The binder covers a largely helical surface of a LuxR C-terminal-related transcriptional regulator from Serratia, where leucines, isoleucines and phenylalanines lie among arginines and beside a leucine-rich loop.

Target sequence: MIHIISDDDYFALGAESLLTQAGYQVNILGAQLLLNFDQLGYSPQDDAILLSSDNRILTRNTLLHAMAADMRVIQTVDGNISSDKWADGILPKKTARHELPRIIRYILQRKVKDWLLDLTLREMEIMDQLLKGKSNHIISKEMRISEKTVSNHKMKVLKKLGLTGLNSRAILIYGSYHNFLQQRKYH

Starting minibinder, 89 residues: MSKQGMMMASLLLGALALAIEHDMDEEEADRLLREILDSYVSNDPEKFIKYVNEFADLADKSTDPPDEKEFIKQLREQVKKFKEFVESQ

The two are predicted to dock like this:
Amino acid sequence: MIHIISDDDYFALGAESLLTQAGYQVNILGAQLLLNFDQLGYSPQDDAILLSSDNRILTRNTLLHAMAADMRVIQTVDGNISSDKWADGILPKKTARHELPRIIRYILQRKVKDWLLDLTLREMEIMDQLLKGKSNHIISKEMRISEKTVSNHKMKVLKKLGLTGLNSRAILIYGSYHNFLQQRKYH
Amino acid sequence: MSKQGMMMASLLLGALALAIEHDMDEEEADRLLREILDSYVSNDPEKFIKYVNEFADLADKSTDPPDEKEFIKQLREQVKKFKEFVESQ
């Protein structure tokens, strides 16, 4: 099933029509700022989100939900974006209507993103200690590495997750996502 | 995932979304987020509801854009629905 999240009603209806004709099951969720797992509680591995919005809050919340739910997200964009680590696929808004189902099918054939695989064991160990409230100094002594090495590993993880600039909040966000992904991956 | 677990996960994500770019007192936000996460992990819905509401109250005190005000309103509505669900069990 493809869930369409958009504040552009013309895009949503046009995409629904094209994707339904191509044999997809389609659900328009609209522009709700808070998504529920109940609304997306069907087979999340087979489901995907088609996100089209200029609203930063809707985009942020949708990408956070998709990451936590291990769902693919295809994001429409204006202009050229050279890389985007947050979405599984990028779809230019100017994409010809007849190309939309083919491009979406191509993106959906790719493997689901698992950002736990992007973290090294050392990175996870340091983040777990930070989540327990330990200082860089204490971690450095316990792991027998420099405080600079501890900080470098922390910054690498935050960069991989797009959480730089959130300070202590970033650690708690990591702890929440790590908990979600472990529960889904191993149960 | 249980229905209670799914509703709590949805609310936890809502709180995290507020934390990312919201201009709040950093120490109080961090304390409340730790309480929210701890109550989520321990599956304590009464504490969870309490701390999510307190976090929403903290977010409402800041001078944020109207779009964040609408998101906070939706979060509060979902907390109320979760409270009603818990009480119906």
């Amino acid at each position: 099933m493809i869930h369409i999240i958009s504040d552009d009603d013309y895009f949503a209806l046009g995409a629904e029509s094209l994707l339904t004709q191509a044999g997809y099951q389609v659900n328009i969720l609209g522009a709700q700022l808070l998504l529920n797992f109940d609304q997306l509680g069907y087979s999340p591995q087979d489901d995907a989100i088609l996100l089209s919005s200029d609203n930063r809050i809707l985009t942020r919340n949708t990408l956070l939900h998709a990451m936590a739910a291990d769902m693919r997200v295809i994001q429409t964009v204006d202009g050229n974006i050279s890389s985007d680590k947050w979405a599984d696929g990028i779809l230019p808004k100017k994409t010809a209507r007849h190309e939309l189902p083919r491009i979406i099918r191509y993106i959906l054939q790719r493997k689901v993103k698992d950002w736990l695989l992007d973290l090294t064991l050392r990175e996870m160990e340091i983040m777990d200690q930070l989540l327990k409230g330990k200082s860089n100094h204490i971690i450095s002594k316990e792991m027998r590495i420099s405080e600079k090495t501890v900080s470098n590993h922390k910054m690498k993880v935050l960069k991989k997750l797009g959480l730089t600039g959130l300070n202590s909040r970033a650690i708690l966000i990591y702890g929440s996502y790590h908990n979600f992904l472990q529960q889904r991956k191993y149960h | 995932m249980s229905k209670q677990g799914m509703m709590m996960a949805s609310l936890l994500l809502g709180a995290l979304a507020l934390a990312i770019e919201h201009d709040m007192d950093e120490e109080e936000a961090d304390r409340l987020l730790r309480e929210i996460l701890d109550s989520y992990v321990s599956n304590d819905p009464e504490k969870f509801i309490k701390y999510v509401n307190e976090f929403a109250d903290l977010a409402d005190k800041s001078t944020d854009p109207p779009d964040e005000k609408e998101f906070i309103k939706q979060l509060r509505e979902q907390v109320k629905k979760f409270k009603e669900f818990v009480e119906s069990q």

All structures and binding effects here are computed, and would need experiments to confirm them. Each design is compared with the reference, the best so far, beginning with the starting minibinder.

## Design 1: Asp30

As a variant of the reference, aspartate 30 to asparagine is predicted to bind about equally well. The helix 2 aspartate hydrogen-bonds to target Ser168, whereas asparagine only grazes target Leu172. Target Asn167 also trades a hydrogen bond with binder Glu26 for one with the binder's Ile20 backbone. Asp30 stays.

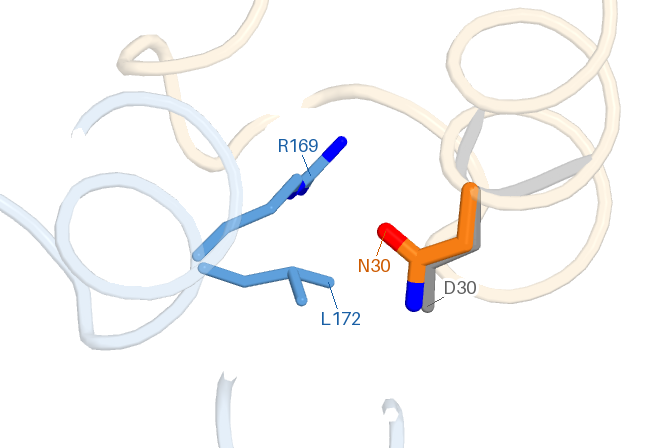
Aspartate 30 (gray, overlaid on the new pose) to asparagine (orange), with target Arg169 and Leu172 in blue. Each close-up shows one of several predicted models, with close polar atoms joined by dashes; a bond that most other predictions lack is treated as absent in the text.

## Design 2: Phe71

Applied to the reference, phenylalanine 71 to tryptophan strongly favors predicted binding. From helix 4, phenylalanine rests against target Leu33, Leu34 and Asn61. Tryptophan keeps Leu34 and exchanges the others for target Ile57 and Leu58, so covering that hydrophobic pair may explain the gain. This design becomes the reference.

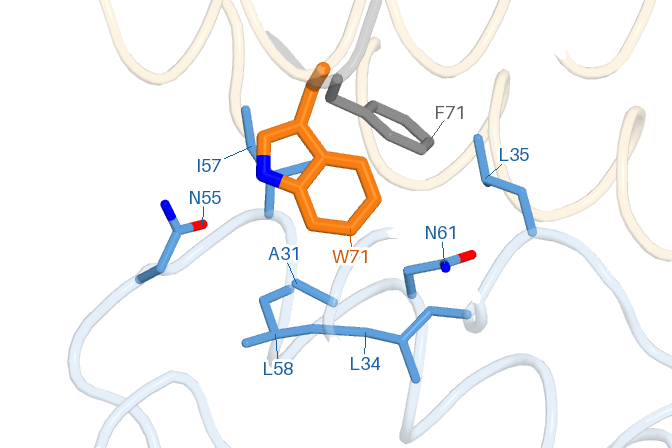
Phenylalanine 71 to tryptophan, with target Leu34, Ile57, Leu58 and Asn61.

## Design 3: Asp30 with Trp71 present

The substitution is again aspartate 30 to asparagine, and the computed verdict is destabilizing for binding. In this reference, the aspartate both hydrogen-bonds to target Ser168 and forms a salt bridge with target Arg169. The neutral amide keeps only the hydrogen bond. The starting design had no such bridge to lose, which probably explains its tolerance. Asp30 is retained.

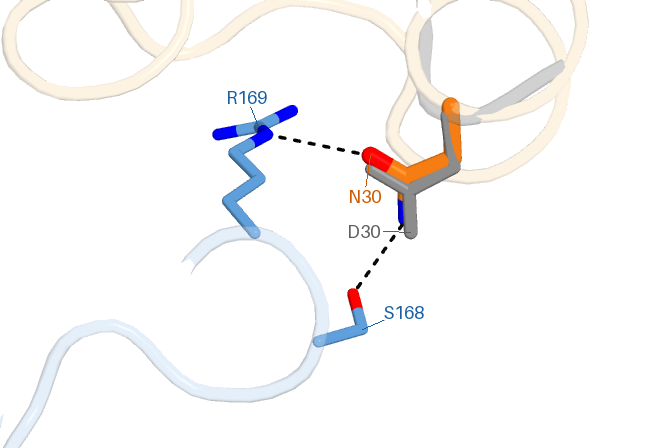
Aspartate 30 to asparagine, with target Ser168 and Arg169.

## Design 4: Leu18

Once leucine 18 to glutamine is introduced, predicted binding becomes far weaker. The helix 1 leucine only brushes target Ile57, and the variant cannot be placed reliably. So slight a contact hardly explains the loss; perhaps a hydrophobic residue here supports the binder's own fold. Leu18 stays.

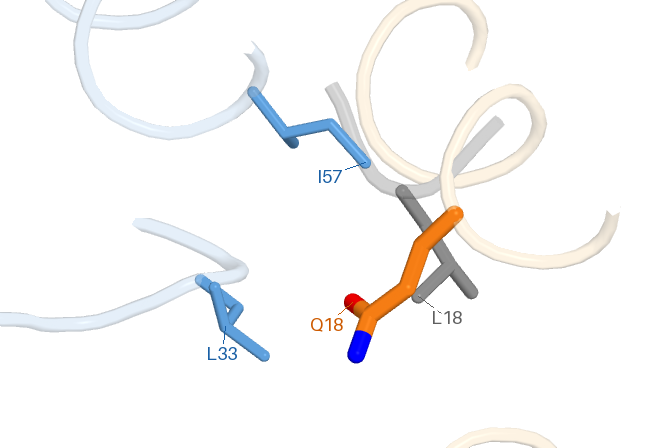
Leucine 18 to glutamine, with target Leu33 and Ile57.

## Design 5: Leu18 again

As a variant of the reference, leucine 18 to phenylalanine is expected to bind about as well. The ring lies more fully against target Ile57 than leucine does, without clear benefit. Hydrophobic character seems to matter more here than exact shape. The reference is unchanged.

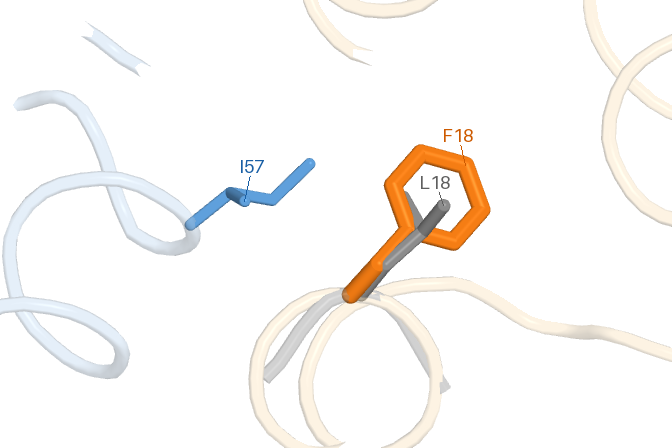
Leucine 18 to phenylalanine, with target Ile57.

## Design 6: Gln78

Applied to the reference, glutamine 78 to phenylalanine strongly disfavors modelled binding. The helix 4 glutamine just reaches target Asn36, and the variant has no dependable bound arrangement. A wholly nonpolar ring may be unwelcome at this partly polar edge. Gln78 is kept.

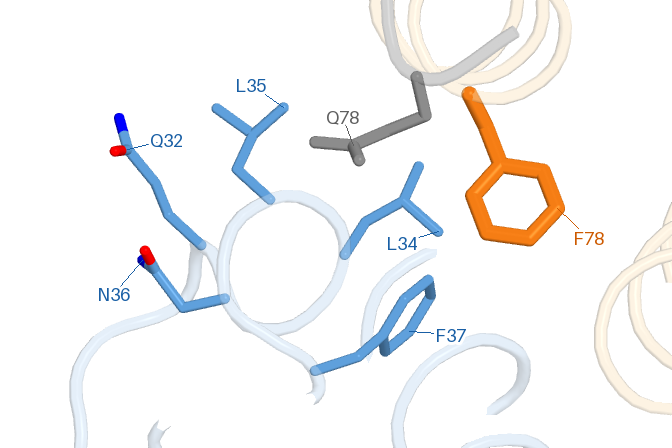
Glutamine 78 to phenylalanine, with target Leu34, Leu35, Asn36 and Phe37.

## Design 7: Gln74

For glutamine 74 to alanine, the computed verdict is neutral for binding. A glancing contact from helix 4 to target Gln32 gives way to packing against target Leu33, and the backbone of binder Glu21 gains a hydrogen bond to target Arg56. The long amide appears dispensable in this setting, but the reference stands.

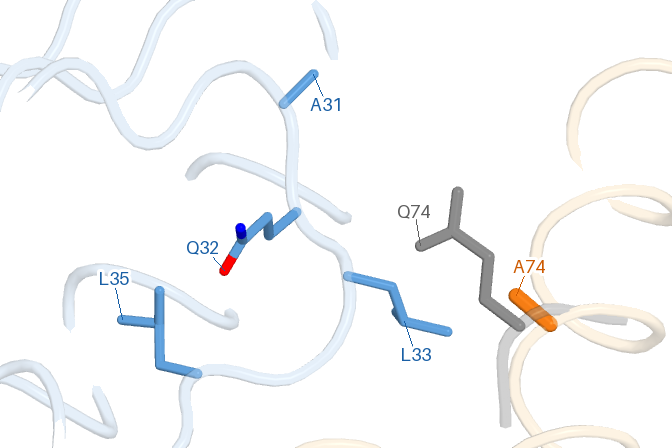
Glutamine 74 to alanine, with target Gln32 and Leu33.

## Design 8: Tyr40

Once tyrosine 40 to isoleucine is introduced, predicted binding is neither clearly tighter nor weaker. The helix 2 tyrosine lies against target Asn179 and Phe180, while the shorter isoleucine only skims Asn179. Contacts shift elsewhere, and gains such as binder Leu13 against target Tyr177 may compensate. Tyr40 remains.

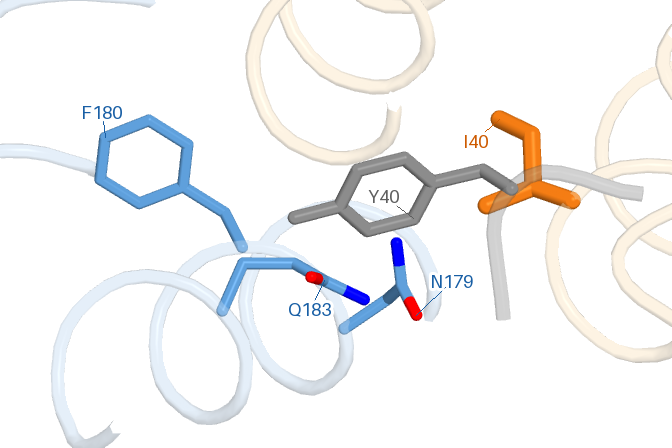
Tyrosine 40 to isoleucine, with target Asn179, Phe180 and Gln183.

## Design 9: Gln78 again

As a variant of the reference, glutamine 78 to tyrosine is modelled as a similarly effective binder. Tyrosine keeps a light contact with target Asn36 and adds another with target Leu35. Ring size alone therefore seems unlikely to explain the phenylalanine result; a polar tip, shared by glutamine and tyrosine, may be what counts. Gln78 stays.

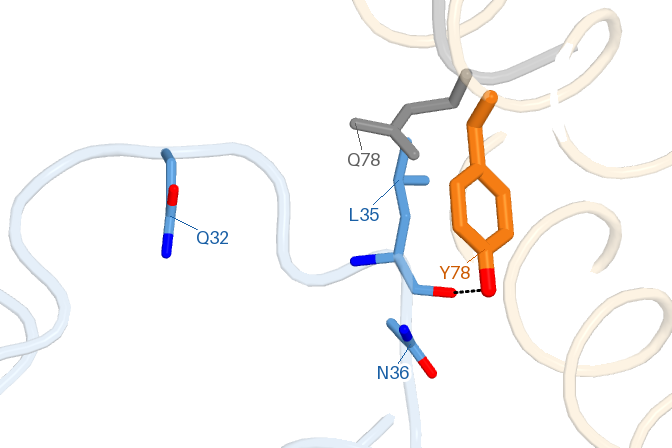
Glutamine 78 to tyrosine, with target Gln32, Leu35 and Asn36.

## Design 10: Trp71

Applied to the reference, tryptophan 71 to alanine favors predicted binding. Alanine gives up target Leu34 and Leu58 but keeps Ile57 and picks up Leu33. Hydrogen bonds appear from binder Asp67 to target Asn55, binder Gln78 to the target's Leu34 backbone, and the binder's Leu13 backbone to target Asn61.

Both a larger and a smaller residue thus outperform phenylalanine, and both reach target Ile57, which phenylalanine does not. Alanine may additionally let helix 4 settle where its neighbors can hydrogen-bond. This design becomes the reference.

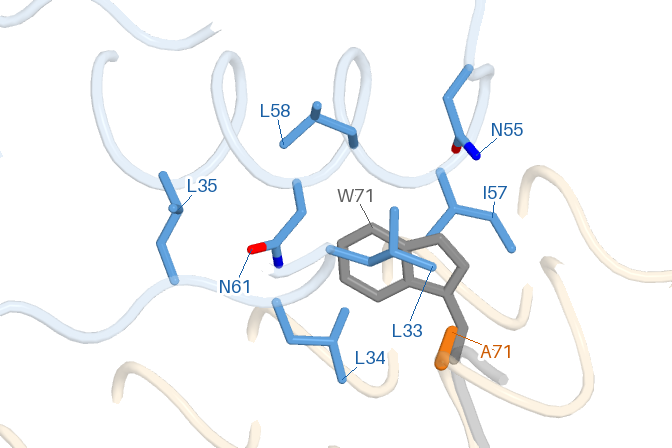
Tryptophan 71 to alanine, with target Leu33, Leu34, Asn55, Ile57 and Leu58.

## Design 11: Leu75

The substitution is leucine 75 to phenylalanine, and the computed verdict is strongly destabilizing for binding. Both side chains meet target Leu34 from helix 4, but on helix 1, binder Ala9 loses target Phe180, and binder Ser10 loses its packing and hydrogen bond with target His65. The bulkier ring may shift how the helices sit. Leu75 is retained.

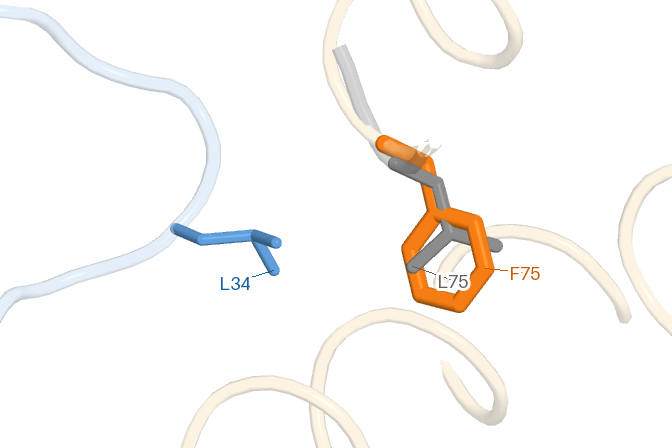
Leucine 75 to phenylalanine beside target Leu34, with the old binder overlaid on the new pose.

## Design 12: His22

Once histidine 22 to valine is introduced, expected affinity is essentially unchanged. This loop histidine has no consistent partner on the target, and valine only grazes target Ile57, suggesting a peripheral position. The reference keeps His22.

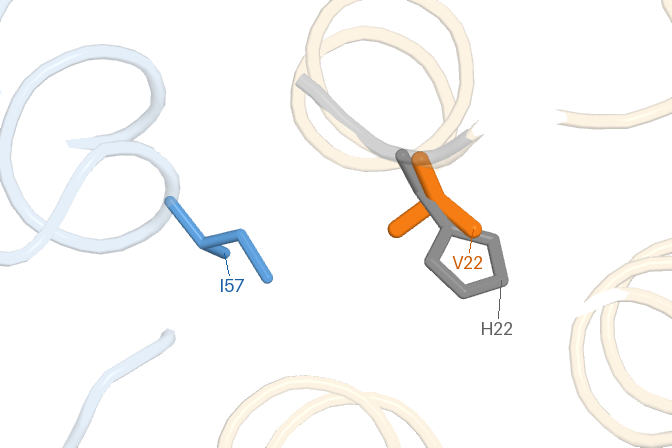
Histidine 22 to valine, with target Ile57.

## Design 13: Asp67

As a variant of the reference, aspartate 67 to isoleucine is predicted to be a far weaker binder. The helix 4 aspartate hydrogen-bonds to target Asn55, which a hydrocarbon side chain cannot do. Losing that bond is a plausible cause, although the variant's placement is too uncertain to read its contacts. Asp67 stays.

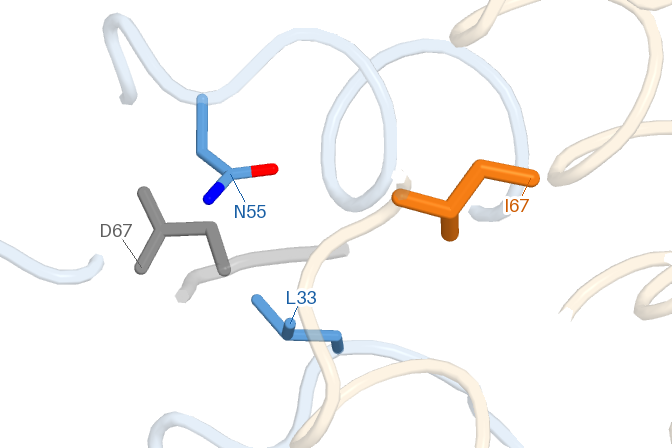
Aspartate 67 to isoleucine, overlaid on the earlier pose, with target Leu33 and Asn55.

## Design 14: Ile20

Applied to the reference, isoleucine 20 to aspartate strongly disfavors computed binding. From helix 1, isoleucine nestles against target Arg60 and Leu166; with aspartate, no trustworthy complex emerges. Despite the nearby arginine, this spot appears to need nonpolar packing, and partly burying a carboxylate would be costly. Ile20 is kept.

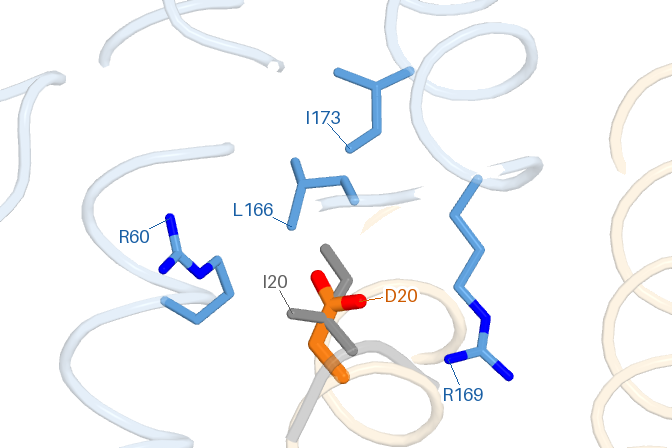
Isoleucine 20 to aspartate, overlaid on the earlier pose, with target Arg60, Leu166, Arg169 and Ile173.

## Design 15: Leu12

For leucine 12 to serine, the predicted verdict is strongly destabilizing for binding. The helix 1 leucine lightly contacts target Ser176, whereas the variant sits differently, its serine brushing target His65. These faint contacts do not explain the loss, though leucine may help hold the binder in shape. The reference is unchanged.

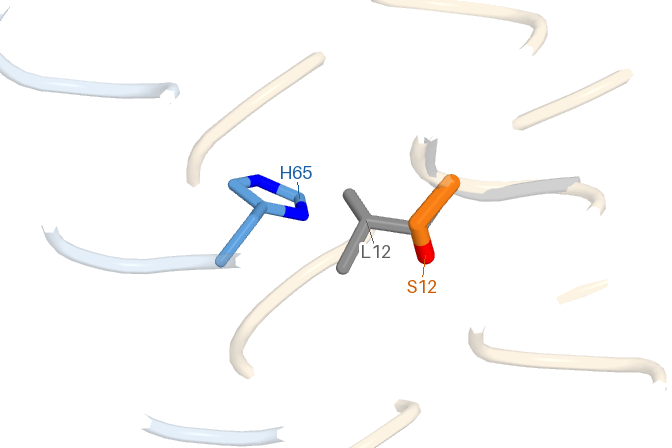
Leucine 12 to serine near target His65, with the old binder overlaid on the new pose.

## The best design and what the target wants

Design 10 is the best overall. It differs from the start only by phenylalanine 71 to alanine and is predicted to bind far better, with a confidently modelled interface.

Final sequence: MSKQGMMMASLLLGALALAIEHDMDEEEADRLLREILDSYVSNDPEKFIKYVNEFADLADKSTDPPDEKEAIKQLREQVKKFKEFVESQ

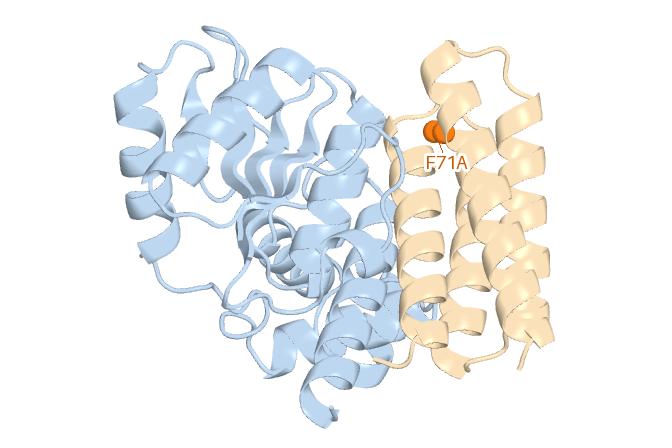
The final complex, with the target pale blue, the binder pale orange and the phenylalanine 71 to alanine substitution as orange spheres.

The predictions favor a hydrophobic face on helix 1, with binder Met6, Ala9 and Leu13 around target Phe37, binder Leu16 on target Ile173, and binder Ile20 against target Arg60 and Leu166. Binder Leu33 and Arg34 extend the interface from helix 2 over target Leu172. Of these positions, only 20 is tested by substitution. Acidic side chains suit the surrounding polar sites: binder Asp30 for target Ser168 and Arg169, binder Asp67 for target Asn55, and the untested binder Glu21 for target Arg56 and Arg60.

On binder helix 4, the predictions prefer alanine at 71, leucine at 75 and a polar tip at 78. Binder positions 22, 40 and 74 tolerate the substitutions tried. The models argue against polar replacements at binder positions 12, 18 and 20, against removing the carboxylates at 30 and 67, and against phenylalanine at 71, 75 or 78.